# Replacements in an antibody Fv against a glutaredoxin domain-containing protein

The target is a glutaredoxin domain-containing protein from an Actinomycetes bacterium: MNVEIFTTPTCPYCAMVKELLDKASISYVEYNVAVDEESRQRMVQVSGQLGVPVTVFEGNIIVGFDKVAIEDAIAKKKAA

The starting antibody Fv is: VH: EVQLQQSGPELVKPGASVKISCKASGYTSTNIVMNWVKQSHGKSLEWIGNIPPEYDYTSYNQKFKGKATLTVDKSSTTAYMELRSLTSEDSAVYYCTRSDFRREDLPYWGQGTTLTVSS VL: DIVMTQSHKFMSTSVGDRVSITCKASQDVYYDLAWYQQKPGQSPKLLIYSASLRYTGVPDRFTGSGSGTDFTFTISSVQAEDLAVYYCQQYYDYPFTFGGGTKLEIK

Structure prediction before any mutation:
Amino acid sequence: MNVEIFTTPTCPYCAMVKELLDKASISYVEYNVAVDEESRQRMVQVSGQLGVPVTVFEGNIIVGFDKVAIEDAIAKKKAA
Amino acid sequence: EVQLQQSGPELVKPGASVKISCKASGYTSTNIVMNWVKQSHGKSLEWIGNIPPEYDYTSYNQKFKGKATLTVDKSSTTAYMELRSLTSEDSAVYYCTRSDFRREDLPYWGQGTTLTVSS
Amino acid sequence: DIVMTQSHKFMSTSVGDRVSITCKASQDVYYDLAWYQQKPGQSPKLLIYSASLRYTGVPDRFTGSGSGTDFTFTISSVQAEDLAVYYCQQYYDYPFTFGGGTKLEIK
């Protein structure tokens, strides 16, 4: 299953999350919530808030750049 | 309540440099980005650039590259903007401002620092 | 750079009137548009973000609408304390840019 990330073009913490995913060779789908109203509404539905980034690892929702949480989710995904 | 406290007004001569500080107080949020804005007398607001407090990752308006340098002191939650090679065109009120969460709108503003560059 | 244009630099109104201030972006900024109020001698204050969402504590009389390139800020019933300059600002792309401001004068 693909990892999903909700971002905007000018979000530096979004760039940092993508760097962690790229470095770990994790495939992901990026949704630009600045341009895509449906994705913005879905991000609010799953995370309860309007801020980016929001990263979804198959039901595990990580709000913001939380390096420890993201690296833990990456490790769990690679072990599966 | 988040408060942004800037350093006091500066009167400087052309060619000098100045370093303006912006200290956040109240509770600390993660994943915020400190922005700096210039307001010349009688003119609109100009975005200078921004920097995340946790990382040395800056974005600059091209107009201010070479003029402004943004830094942070991670241990004290203090952001700094240095302006160099000052001219009368740099005379303005300078604001630090930051977002509420991981958003890019700007709800928190410092009180402003007036810079006067006079020969 | 994305140019934000507020076509009226000044608007004169009376207490109780409805007033609308427009803002036009030179490129699509989608919903990444904020409105700020700056009263004399004060720092800017965020009123509206995401084109239409009121920031916490902002009175109901302030509303925002629009998307893409055309945005409107409305005060439904102007109060004496609404004397200020109102700025739009896009945060879709760097550099972030502000409109030139619209000064609301109250008779």

The site on the target includes the loop from T8 to C11 and the helix carrying P12, Y13, M16 and E19. Around these lie loop residues A34, V35 and Q49 to P53, and the stretch from V63 to F65.

Every structure and binding effect described here is predicted by computation, not measured. Numbering is sequential along each chain, and each design is compared with its parent, the best design so far.

## Design 1: heavy-chain N to Y at position 31

Replacing N with Y at heavy-chain position 31 sends computed binding sharply down. In the parent, this CDR-H1 asparagine lies against target Y13, G64 and F65 and hydrogen-bonds to the F65 backbone. The variant cannot be placed reliably, so crowding by the larger ring is only a possible explanation.

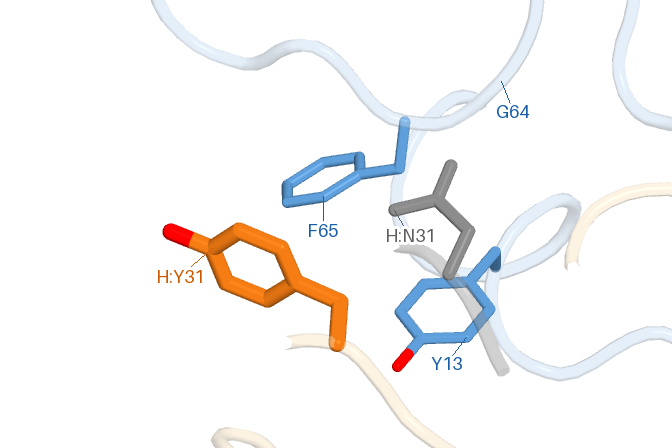
Heavy-chain N to Y at position 31, laid onto the parent's pose, with the old side chain gray, the new one orange and target Y13, G64 and F65 blue. These views use one predicted model apiece and draw its polar contacts as dashes; a bond that most other predictions lack is treated as absent in the text.

## Design 2: light-chain Y to V at position 92

Y to V at light-chain position 92 is predicted to be neutral, and the parent stays. The CDR-L3 tyrosine covers target P9, A34 and V35, whereas valine only grazes P9, T10 and A34. The contacts do not explain why losing this packing costs so little.

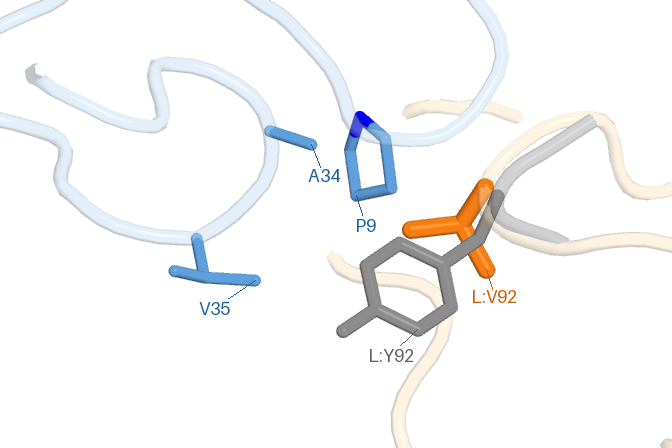
Light-chain Y to V at position 92, with target P9, A34 and V35.

## Design 3: heavy-chain N to V at position 31

With N to V at heavy-chain position 31, the design ranks far worse. No dependable binding geometry emerges. Valine is close to asparagine in size, which suggests that polarity or shape matters beside target Y13 and F65.

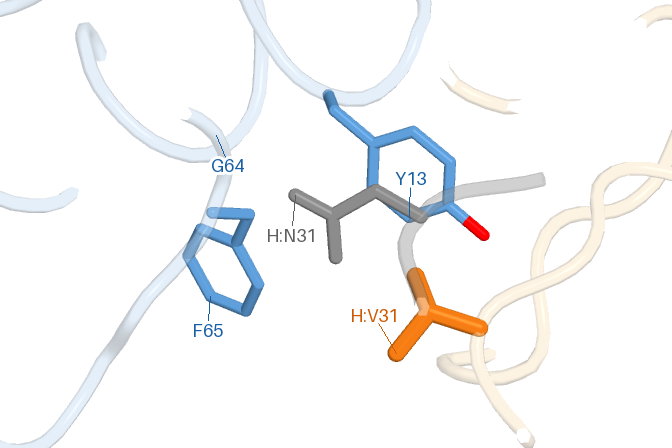
Heavy-chain N to V at position 31, with target Y13, G64 and F65.

## Design 4: heavy-chain R to E at position 103

R to E at heavy-chain position 103 leaves computed binding about level and is not kept. The CDR-H3 arginine only brushes target G51, and glutamate finds no lasting partner. Such limited contact may be why reversing the charge matters little.

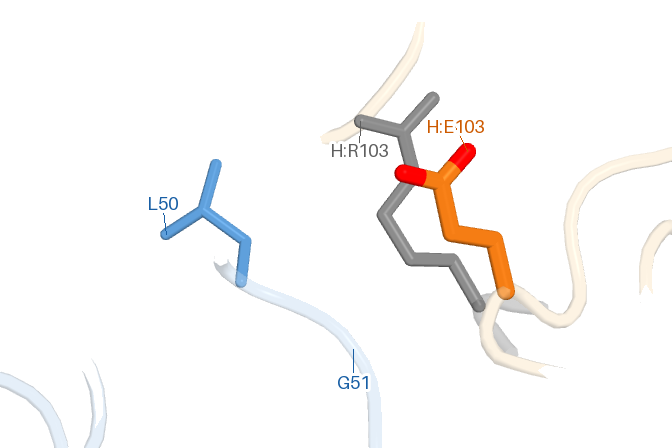
Heavy-chain R to E at position 103, near target L50 and G51.

## Design 5: heavy-chain E to I at position 54

The modelled interaction gets weaker with E to I at heavy-chain position 54. Isoleucine cannot reproduce this CDR-H2 glutamate's hydrogen bond to target Y13. The variant's placement is uncertain, however, and the position may simply prefer a polar residue.

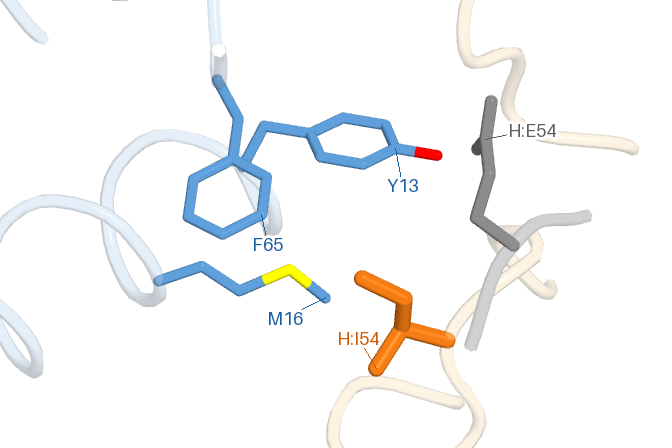
Heavy-chain E to I at position 54, laid onto the parent's pose, with target Y13, M16 and F65.

## Design 6: heavy-chain E to T at position 104

E to T at heavy-chain position 104 is favored by the calculation, and this design becomes the parent. The CDR-H3 glutamate hydrogen-bonds to target T8, T10 and the C11 backbone, while threonine just skims T8 and T10. Heavy-chain E54 also loses its bond to target Y13.

Lost bonds do not explain a gain. One possibility is that stripping water from a carboxylate beside this loop costs more than its bonds repay.

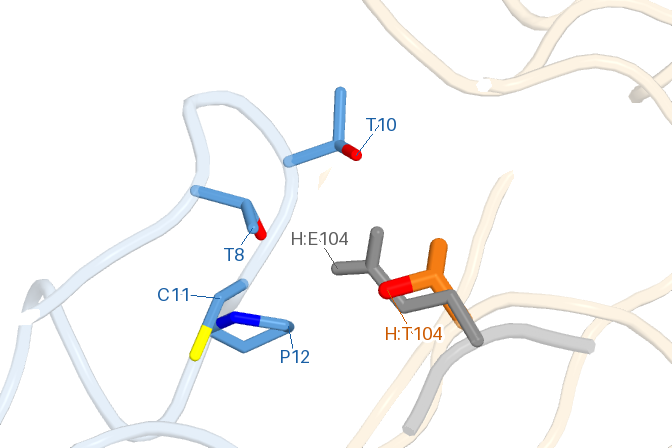
Heavy-chain E to T at position 104, with target T8, T10, C11 and P12.

## Design 7: heavy-chain Y to N at position 57

Y to N at heavy-chain position 57 is predicted to be deleterious. The CDR-H2 ring rests on target A15 and M16, but asparagine makes no stable contact. This nonpolar patch of helix probably suits a broad side chain, and new packing between light-chain Y30 and target A34 does not compensate.

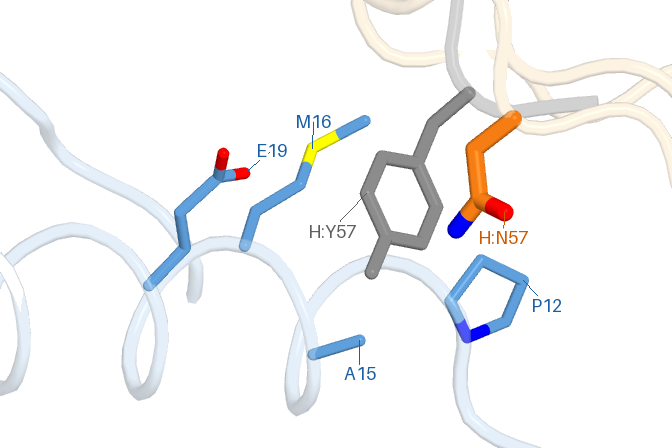
Heavy-chain Y to N at position 57, with target P12, A15, M16 and E19.

## Design 8: heavy-chain N to V at position 31

N to V at heavy-chain position 31, now on the parent carrying T104, is strongly disfavored by the calculation. Valine contacts target Y13 and F65, and its backbone bonds to Y13, but asparagine's G64 contact and bond to F65 disappear.

Heavy-chain F101 gains contact with target Y13 and G64, while heavy-chain P52 loses Y13 and heavy-chain Y55 loses Y13 and M16. The branched side chain may unsettle how the neighboring loops fit.

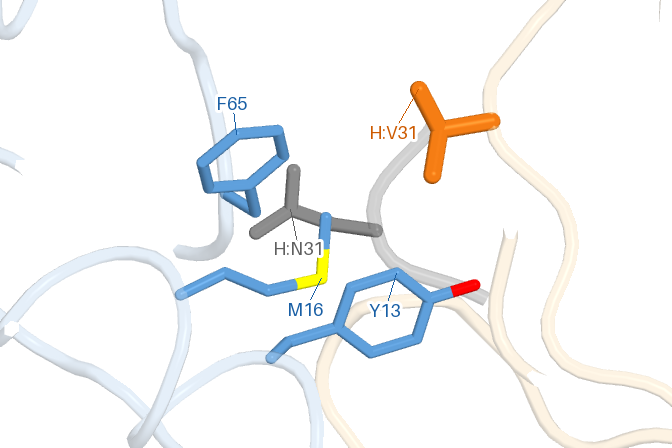
Heavy-chain N to V at position 31, with the parent laid onto the new pose beside target Y13, M16 and F65.

## Design 9: heavy-chain E to D at position 54 and R to K at 102; light-chain Y to F at 94

Combining heavy-chain E to D at position 54 and R to K at position 102 with light-chain Y to F at position 94 makes computed binding go up. All are carried forward.

Heavy-chain D54 lightly touches target K23, where glutamate has no steady partner. Heavy-chain K102 retains arginine's backbone pairing with target V52 and contact with V63, but gives up the Q49 hydrogen bond and packing against G51, V52 and G64. Light-chain F94 stays against target T10, without the hydroxyl that bonds to its backbone.

Elsewhere, heavy-chain V33 takes over from I32 in bonding to target Y13, and heavy-chain P53 and Y57 gain contact with target M16 and E19, respectively. Heavy-chain N31 loses its Y13 contact and its bond to F65. The interface appears to resettle, and no single replacement can take the credit.

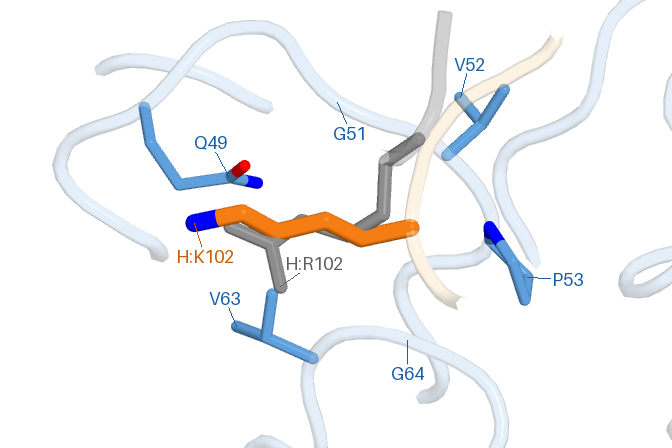
Heavy-chain R to K at position 102, with target Q49, G51, V52, P53, V63 and G64.

## Design 10: heavy-chain N to Q at position 31; light-chain Y to M at 92 and D to S at 93

Heavy-chain N to Q at position 31, with light-chain Y to M at position 92 and D to S at position 93, ranks far worse. Heavy-chain Q31 meets target K67 instead of F65. Light-chain M92 trades the P9, A34 and V35 patch for glancing contacts around target T8 to P12, while light-chain S93 settles closer against T10.

Heavy-chain R103 also loses its backbone pairing with target V52, and heavy-chain T104 leaves target T10. Earlier results make position 31 a suspect, but its effect is not isolated.

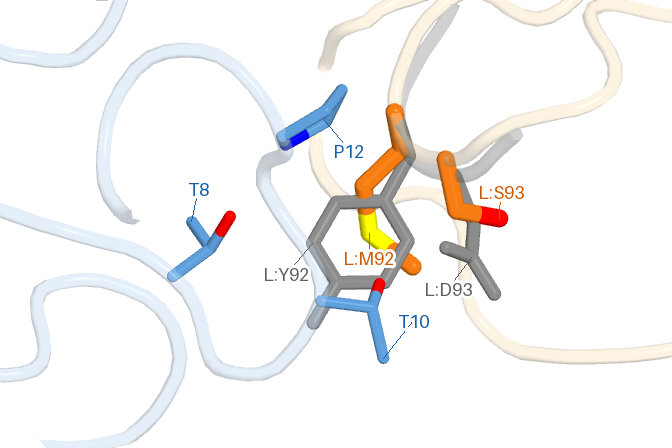
Light-chain Y to M at position 92 and D to S at position 93, with the parent laid onto the new pose beside target T8, T10 and P12.

## Design 11: heavy-chain V to I at position 33

V to I at heavy-chain position 33 makes the modelled interaction much weaker. Either residue sits against target P12 and Y13, but isoleucine loses the backbone hydrogen bond to Y13, and heavy-chain T104 loses target T10. The space beside CDR-H1 seems too tight for even an extra methylene.

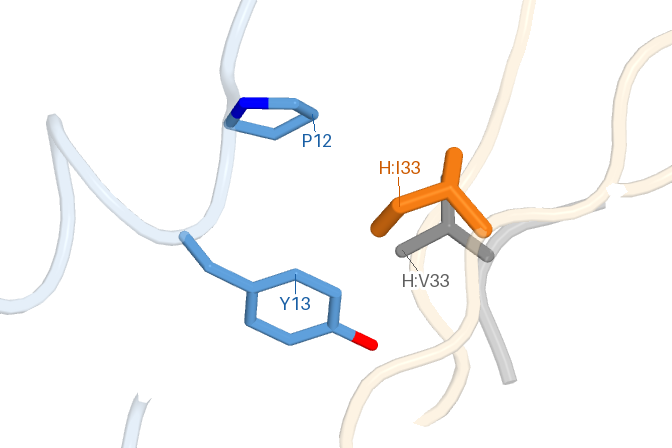
Heavy-chain V to I at position 33, with the parent laid onto the new pose beside target P12 and Y13.

## Design 12: heavy-chain D to E at position 100 and F to D at 101; light-chain Y to Q at 91

Heavy-chain D to E at position 100 and F to D at position 101, plus light-chain Y to Q at position 91, are together predicted to be strongly deleterious. In the parent, heavy-chain D100 grazes target Y13, while heavy-chain F101 nestles against Y13 and F65 and pairs backbones with F65. The light-chain Y91 backbone bonds to target T10.

Putting a charge against that aromatic patch is a plausible cause, but the variant has no trustworthy pose and the replacements cannot be separated.

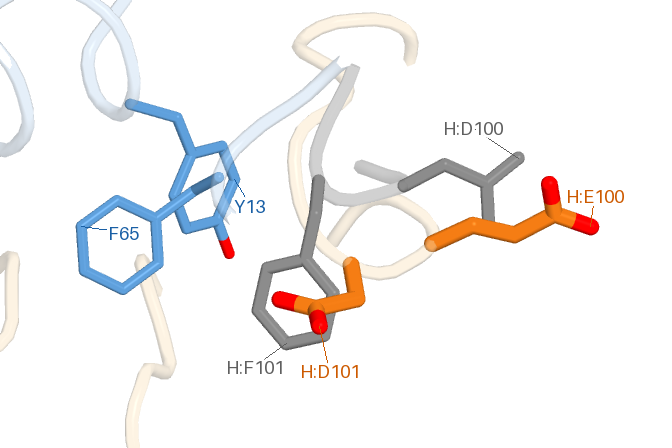
Heavy-chain D to E at position 100 and F to D at position 101, laid onto the parent's pose, with target Y13 and F65.

## Design 13: light-chain D to E at position 32

D to E at light-chain position 32 is predicted to be beneficial and gives the new parent. The CDR-L1 aspartate scarcely reaches target T8 and A34, whereas glutamate lies against A34. Heavy-chain T104 shifts from target T10 to P12. With charge unchanged, the added reach probably helps.

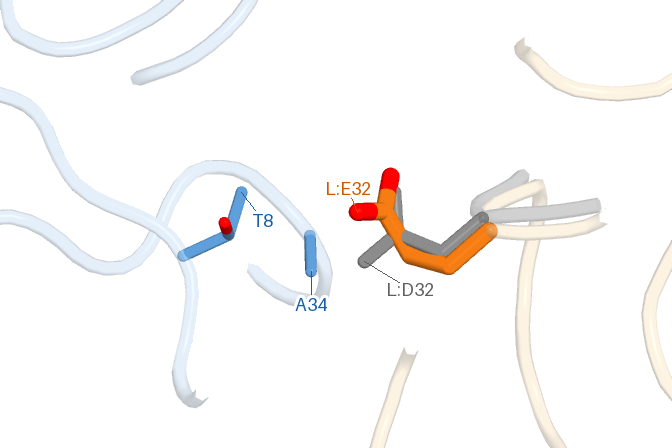
Light-chain D to E at position 32, with target T8 and A34.

## Design 14: heavy-chain V to F at position 33; light-chain Y to M at 30 and Y to L at 92

With heavy-chain V to F at position 33 and light-chain Y to M at position 30 and Y to L at position 92, computed binding goes far down. The parent's tyrosines both cover target A34 and V35, and its valine fits against P12 and Y13. The new complex is too uncertain to interpret. Crowding by phenylalanine would agree with design 11, though the lost rings may contribute.

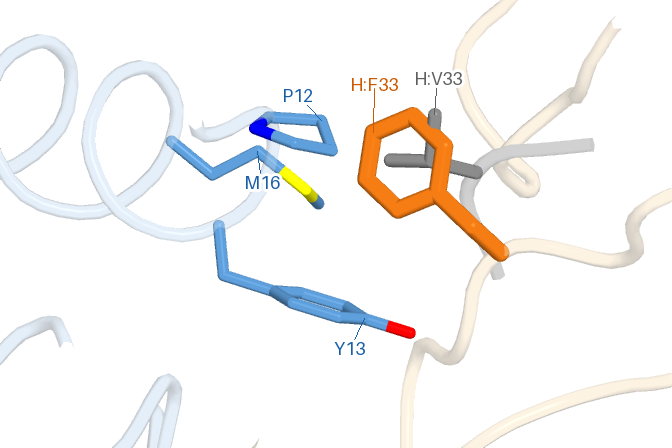
Heavy-chain V to F at position 33, with target P12, Y13 and M16.

## Design 15: heavy-chain T to E at position 104

T to E at heavy-chain position 104, restoring the starting residue, ranks far worse. Glutamate exchanges threonine's contact with target P12 for the original bonds to T8, T10 and C11, and heavy-chain N31 recovers its starting contacts.

Meanwhile, target Y13 loses its bond to heavy-chain V33 and its contact with heavy-chain F101, and target M16 loses heavy-chain P53. As in design 6, threonine is preferred, perhaps because glutamate holds the Fv in a poorer overall fit.

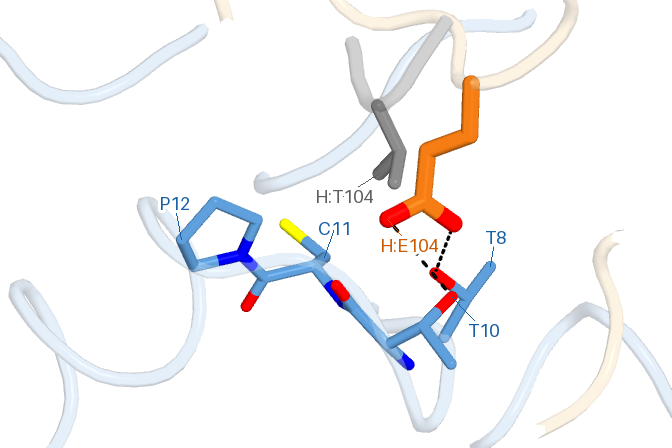
Heavy-chain T to E at position 104, with target T8, T10, C11 and P12.

## What the predictions favor

Design 13 is the overall best: VH: EVQLQQSGPELVKPGASVKISCKASGYTSTNIVMNWVKQSHGKSLEWIGNIPPDYDYTSYNQKFKGKATLTVDKSSTTAYMELRSLTSEDSAVYYCTRSDFKRTDLPYWGQGTTLTVSS VL: DIVMTQSHKFMSTSVGDRVSITCKASQDVYYELAWYQQKPGQSPKLLIYSASLRYTGVPDRFTGSGSGTDFTFTISSVQAEDLAVYYCQQYYDFPFTFGGGTKLEIK

It carries heavy-chain D54, K102 and T104 with light-chain E32 and F94. It ranks far better than the start, and its interface is predicted with confidence.

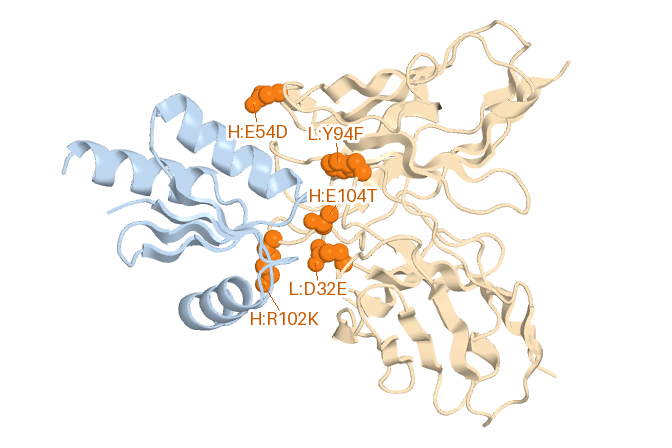
The final complex, with the target pale blue, the Fv pale orange and side chains that differ from the start as orange spheres.

The predictions favor a close fit around target P12, Y13 and F65, supplied by heavy-chain N31, a compact V33 and probably the aromatic F101. They also favor a ring at heavy-chain position 57 over target M16, small neutral threonine at heavy-chain position 104, and glutamate's reach from light-chain position 32 to target A34.

Heavy-chain K102 and R103 hold target V52 through their backbones, so their side chains may be freer to vary. Light-chain aromatics cover target P9, T10, A34 and V35, although position 92 tolerates valine in the starting design.

On the heavy chain, the calculations argue against replacing N31, enlarging V33, putting isoleucine at position 54, trading the ring at 57 for a short polar group, or placing glutamate at 104. Overall, they appear to reward a snug fit more than additional side-chain hydrogen bonds.